Tuning a minibinder against a Methylococcus enzyme

The target is a putative gamma-glutamylcyclotransferase from Methylococcus, and the sequence used here may be just one domain of the protein.

Target sequence: MRLSCFPRAKSRMDGLSHNFVFIRRTQLQTSLFAYGTLQLPEVMAAVTGRTFAAVPAWLFDHARYRLRHRIYPGLRRETGAVTAGTLFLGLDPQALARLDRFEDGFYTRTGVMVSTVELGCQPAQVYLIPPCSEHLLVYRGWSLDDFIRTHASAYVRRCRRQFR

Our starting point is a helical minibinder of 84 residues: MSLKERIKKMGNDERSVEEALESLLKMVEKRVGDKKLIKRIKDLRKNFRKKFRKSPEKVKEILVGLIEEYREALKEKKRRRRRR

The site on the target is built mostly from beta strands, which carry P56, the aromatic residues W58 and F60, and V82 and A84. Loops contribute G80, V117 and E118, while R64 on a strand and D145 on a helix add charge. The binder meets this surface with its first, second and fourth helices and the loop after helix 1.

All the structures here are models, and every effect on binding is a computed estimate that no experiment has checked. Each mutant is made from, and compared with, the best design so far, which we'll call the baseline.

How do R6P and L74Y together alter the way the binder recognises the target?

Prediction: Recognition worsens sharply. In the baseline, the binder's R6 in helix 1 rests on the target's F60, and its L74 in helix 4 lies against the target's E118. The mutant cannot be placed on the target with confidence, so there are no new contacts to read. Proline tends to disrupt helices and tyrosine needs more room than leucine, so either could be responsible. We keep the starting design.

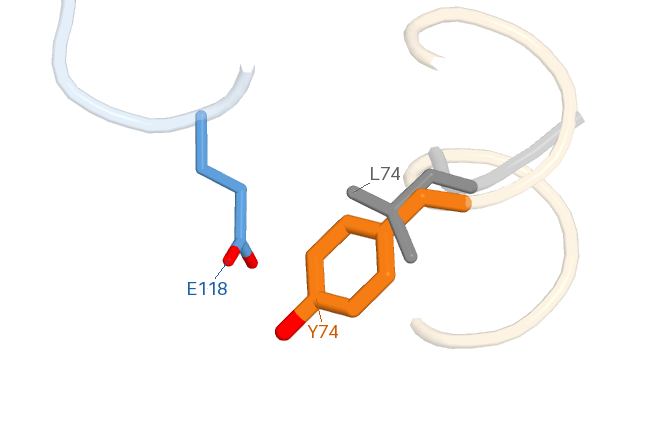
L74Y near E118, with the mutant laid onto the earlier design's pose; in the close-ups the old side chain is gray, the new one orange and target residues blue. Throughout, dashed lines are the polar contacts of just the one model drawn; only those that persist from model to model count as bonds in the text.

Please excuse the basic question, but what does M27Q do to affinity for the target?

Prediction: It raises it. The binder's M27, in helix 2, touches the target's P56 and W58, whereas glutamine touches only P56. Elsewhere the binder gives up hydrogen bonds from S23 to W58 and from R71 to the V117 backbone, along with the salt bridge from K78 to E118. These losses don't explain a gain, though a polar amide may suit this spot better than methionine's greasy tip. M27Q joins the baseline.

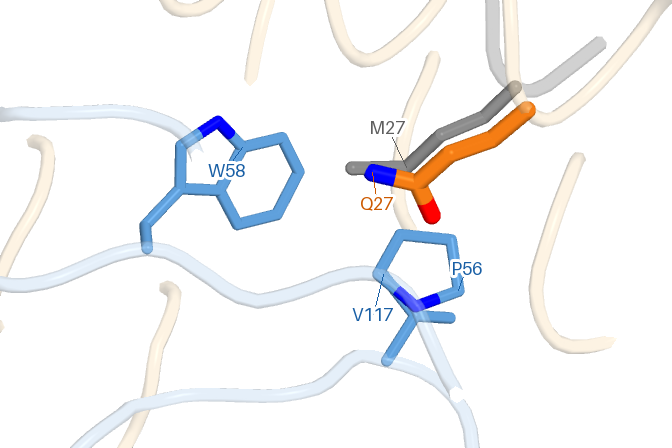
M27Q with the target's P56, W58 and V117.

Suppose someone swapped in S23H and L74Q. Would that be an upgrade for binding?

Prediction: No, a big downgrade. The binder's S23, in helix 2, sits against the target's W58. Histidine keeps that contact, reaches P56 and A84, and hydrogen bonds to the backbone of A57 and G85. In helix 4, L74 only grazes the target's V117 and E118, while glutamine hydrogen bonds to E118. The contacts look richer, so they don't account for the drop. The histidine ring may be a tight fit, but this pair can't tell us which mutation is costly. Neither is kept.

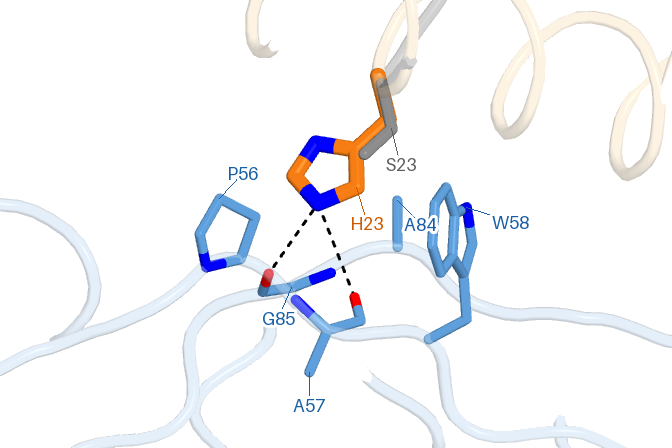
S23H with the target's P56, A57, W58, A84 and G85.

How's binding affected by Q27L?

Prediction: Negatively, and by a lot. Leucine at this helix 2 position keeps glutamine's contact with the target's P56 and adds W58, much as methionine did. The contacts alone don't show what goes wrong. Still, both of these nonpolar chains trail glutamine, which suggests that the position benefits from some polar character. Q27 stays.

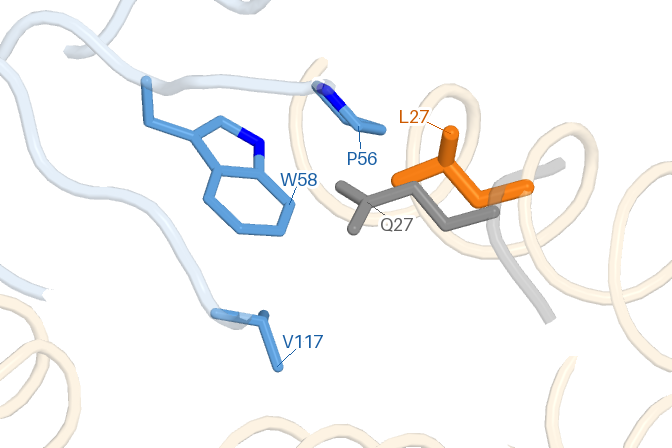
Q27L with the target's P56, W58 and V117.

Say whether S23V hurts or helps the binder's binding to the target.

Prediction: It hurts badly. Serine lies against the target's W58, but with valine in its place the model finds no dependable binding pose. Valine is bulkier, branches right next to the backbone and has no hydroxyl. Taken with the histidine mutant, this hints that there is little spare room where helix 2 crosses W58. The baseline keeps S23.

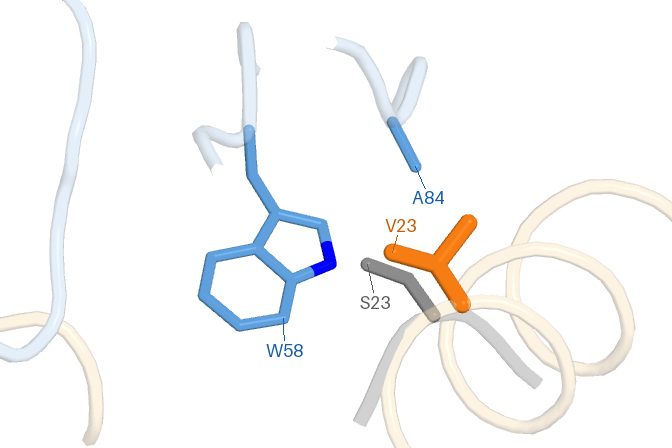
S23V with the target's W58 and A84.

Evaluate how L3A and E19A affect this binder compared with the baseline.

Prediction: The mutant probably underperforms the baseline by a wide margin. The binder's L3, in helix 1, covers the target's W58 and F60. Its E19, in helix 2, forms a salt bridge with the target's R64, lies against A84 and hydrogen bonds to that residue's backbone. Neither alanine holds a lasting contact. Hydrogen bonds appear from the binder's N12 and R71 to the backbone of G141 and V117 respectively, but apparently don't compensate. A hydrophobic contact and a polar anchor vanish together, so we can't divide the cost between them. Both mutations are dropped.

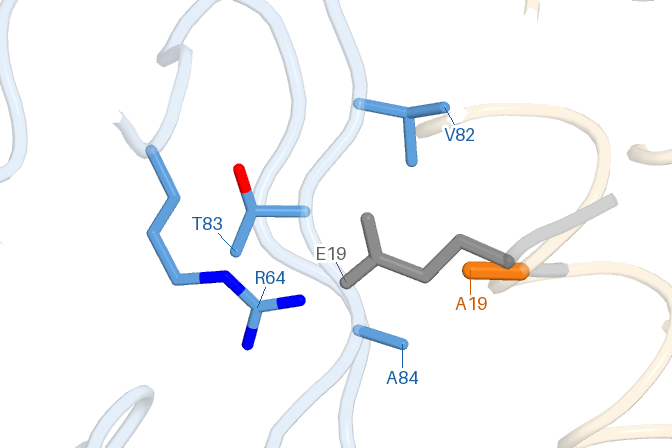
E19A with the target's R64, V82, T83 and A84.

How does A20I alter the way the binder recognises the target?

Prediction: Recognition improves. The binder's A20, in helix 2, reaches only the target's W58. Isoleucine extends to F60 and V82 as well, plausibly filling hydrophobic space that a methyl group leaves empty. The binder's E19 also settles against T83, and both the S23 hydrogen bond to W58 and the K78 salt bridge to E118 return. The baseline now carries M27Q and A20I.

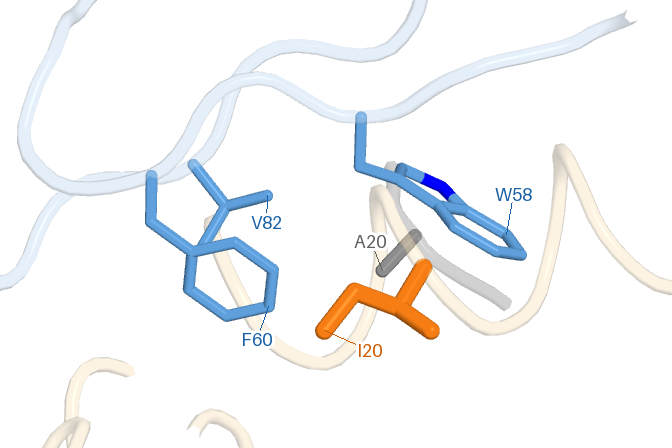
A20I with the target's W58, F60 and V82.

What do R6F and S16W do to affinity for the target?

Prediction: They leave it about where it was. Phenylalanine at binder position 6 adds the target's W58 to arginine's contact with F60. In helix 2, S16 touches the target's A81 and V82 and hydrogen bonds to the V82 backbone. Tryptophan spreads further, onto A63 and G80, but loses that bond, and the binder's I7 comes off F60. The gains and losses may cancel, or each mutation may matter little. The baseline is unchanged.

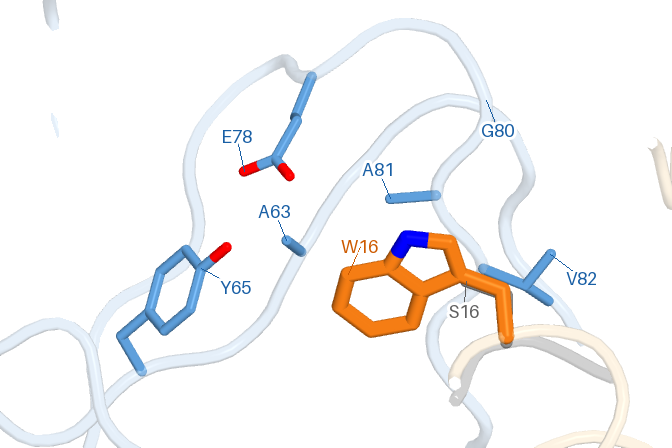
S16W with the target's A63, Y65, E78, G80, A81 and V82.

Suppose someone swapped in L3D. Would that be an upgrade for binding?

Prediction: No, a severe downgrade. In this baseline, the binder's L3 lies against the target's W58, F60 and S115, while aspartate makes no stable contact. The whole binder shifts, parting its S16 from A81, its E19 from A84 and its I20 from F60. A short, charged side chain is costly to bury against aromatic rings, and the result suggests that leucine helps hold the binder in register. L3 stays.

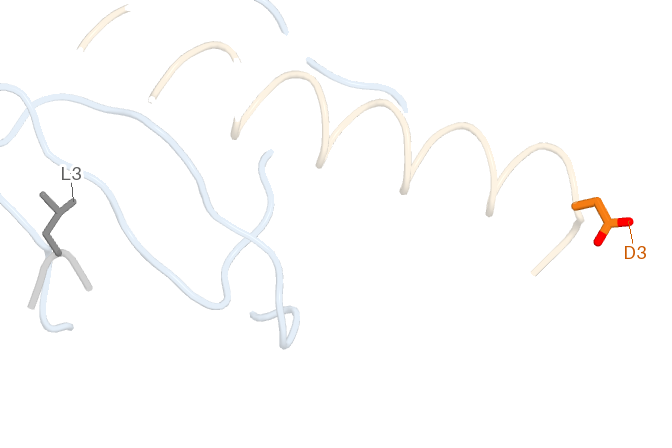
L3D, with the old binder laid onto the new pose and no target residue near enough to draw.

How's binding affected by Q27W and K78H?

Prediction: It isn't, really. The binder's Q27 now touches the target's P56 and W58. Tryptophan keeps P56 but trades W58 for A54, V55 and T86. In helix 4, histidine fails to replace the salt bridge between K78 and the target's E118. The binder's I7 and I20 also leave F60, and S23 loses its hydrogen bond to W58. The ring's new contacts may offset these losses, so a large side chain seems possible at 27, at least in this pairing. Neither mutation is carried forward.

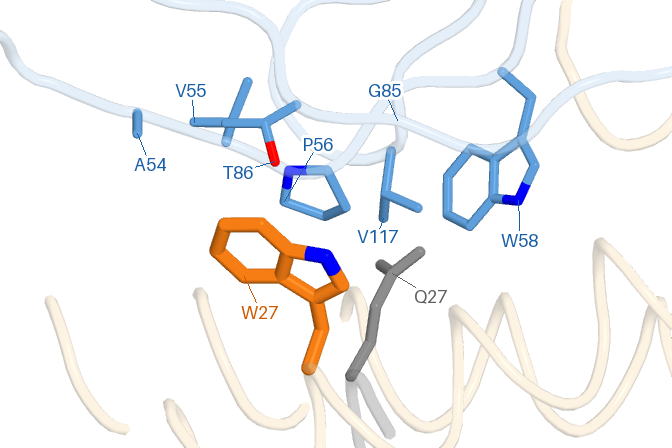
Q27W with the target's A54, V55, P56, W58, G85, T86 and V117.

Say whether the pair I20F and R40K hurts or helps the binder's binding to the target.

Prediction: It helps. Phenylalanine at 20 gives up isoleucine's contact with the target's V82 but stays on W58 and F60, setting an aromatic ring among aromatic rings. The binder's G11 gains a backbone hydrogen bond with G80, its R15 meets Y65 and its L24 meets W58, while the I7 contact with F60 and the S23 hydrogen bond go. Position 40, in helix 3, has no persistent target contact as either arginine or lysine. That makes F20 the likelier cause, though the two aren't tested separately. Both enter the baseline.

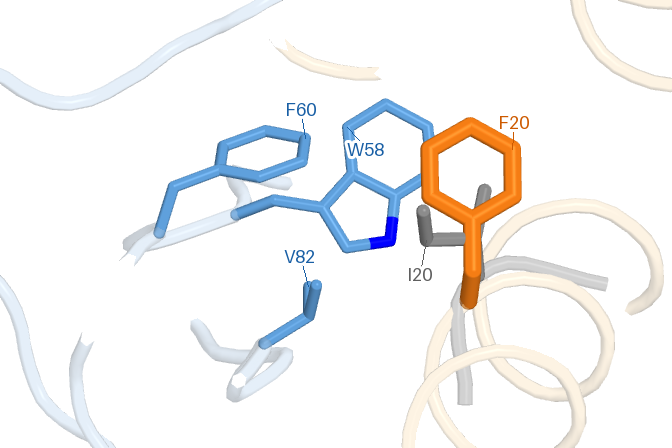
I20F with the target's W58, F60 and V82.

Evaluate how F20L affects this binder compared with the baseline.

Prediction: It probably underperforms the baseline. Leucine touches the same target residues, W58 and F60. The binder's I7 returns to F60 and S23 regains its hydrogen bond, but R15 leaves Y65 and I67 leaves W58. As this is the only mutation, it shows a predicted preference for phenylalanine over leucine, perhaps because the broad ring fills the space better and seats the surrounding residues. F20 stays.

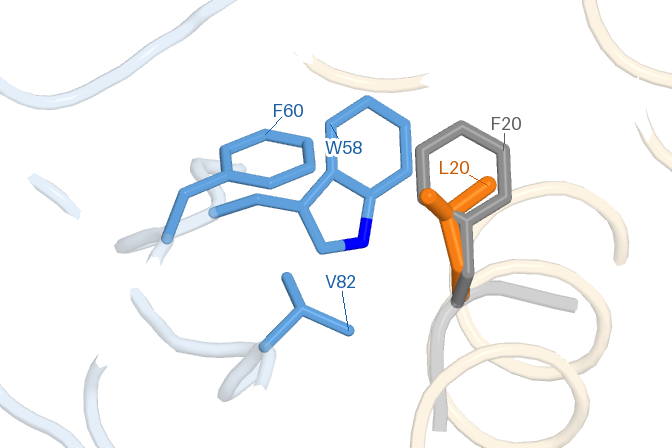
F20L with the target's W58, F60 and V82.

How does R6Q alter the way the binder recognises the target?

Prediction: Recognition is essentially unchanged. Glutamine in helix 1 leans on the target's F60 just as arginine does. The contact probably comes from the hydrocarbon stretch that both side chains share, with little need for a positive charge. The baseline retains R6.

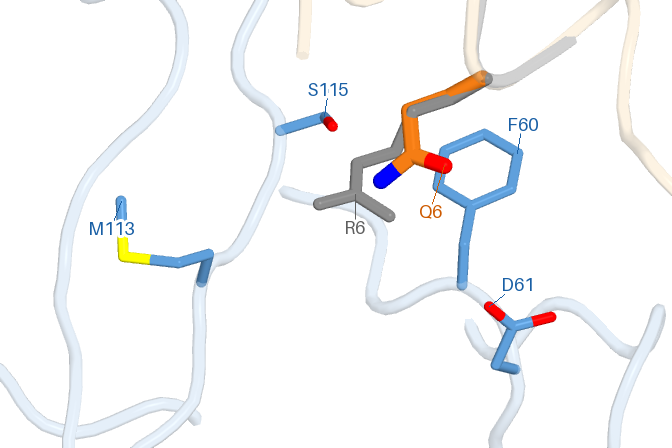
R6Q with the target's F60, D61, M113 and S115.

What do F20A and Q27M do to affinity for the target?

Prediction: They reduce it greatly. Both restore starting residues in helix 2. Alanine at 20 keeps the target's W58 but cannot reach F60, while methionine at 27 touches P56 and W58 just as glutamine does. The binder's I7 regains F60, but E19 loses T83 and L24 loses W58. Earlier single mutants favor a larger residue at 20 and glutamine at 27, so both reversals probably contribute. Neither is kept.

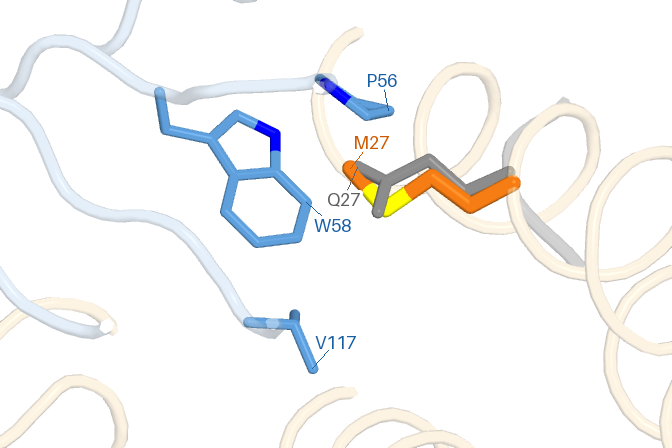
Q27M with the target's P56, W58 and V117.

Suppose someone swapped in I67V. Would that be an upgrade for binding?

Prediction: No, more of a wash. The binder's I67, in helix 4, rests on the target's W58. Valine, one carbon smaller, loses that contact and just brushes V117. With so much of the binder already around W58, this contact may be dispensable. I67 stays.

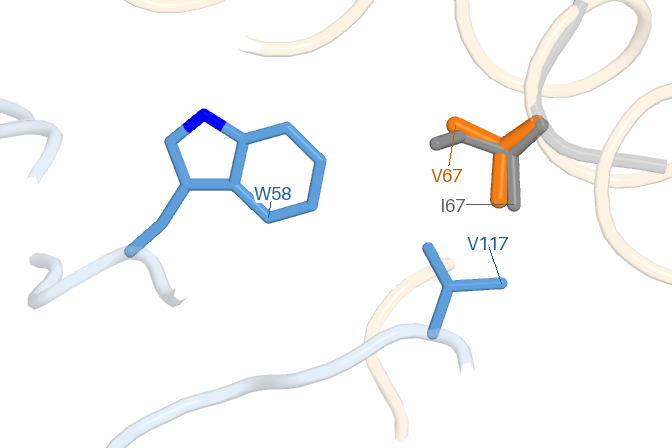
I67V with the target's W58 and V117.

The best design overall is the I20F and R40K mutant, which differs from the start by A20F, M27Q and R40K. It has a confidently modeled interface and is predicted to bind far better than the starting design.

Final sequence: MSLKERIKKMGNDERSVEEFLESLLKQVEKRVGDKKLIKKIKDLRKNFRKKFRKSPEKVKEILVGLIEEYREALKEKKRRRRRR

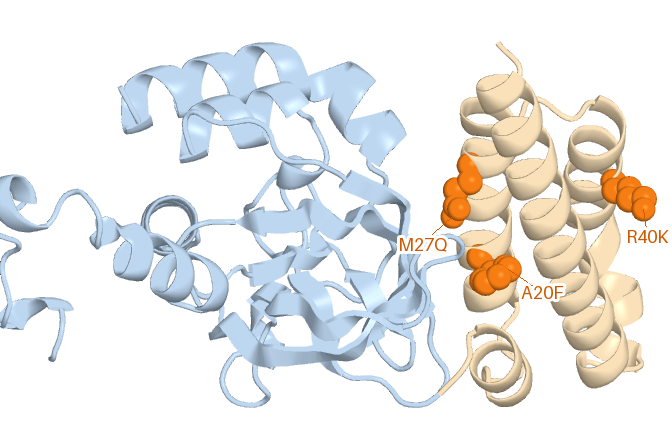
The final complex, with the target pale blue, the binder pale orange and the side chains that differ from the start shown as orange spheres.

So what does this target want? The predictions favor hydrophobic cover for its W58 and F60, with leucine at binder position 3 and a large side chain, best of all phenylalanine, at 20. Nearby, they favor a small serine at 23 and glutamine over methionine or leucine at 27, beside the target's P56. Position 6 accepts glutamine, and 67 accepts valine.

Around that core, the best model pairs the binder's E19 with R64, K26 with D145, and R31 and K78 with E118, while helix 4 lies along V117. These charge pairs are reasonable to keep, although none is tested alone.

The predictions argue against aspartate at 3, shrinking 20 and valine at 23. Proline at 6, alanine at 19, histidine at 23, and tyrosine or glutamine at 74 deserve caution, though each appears only alongside another mutation. Extra contacts alone are a poor guide here, since several mutants touch more of the target with no predicted gain in binding.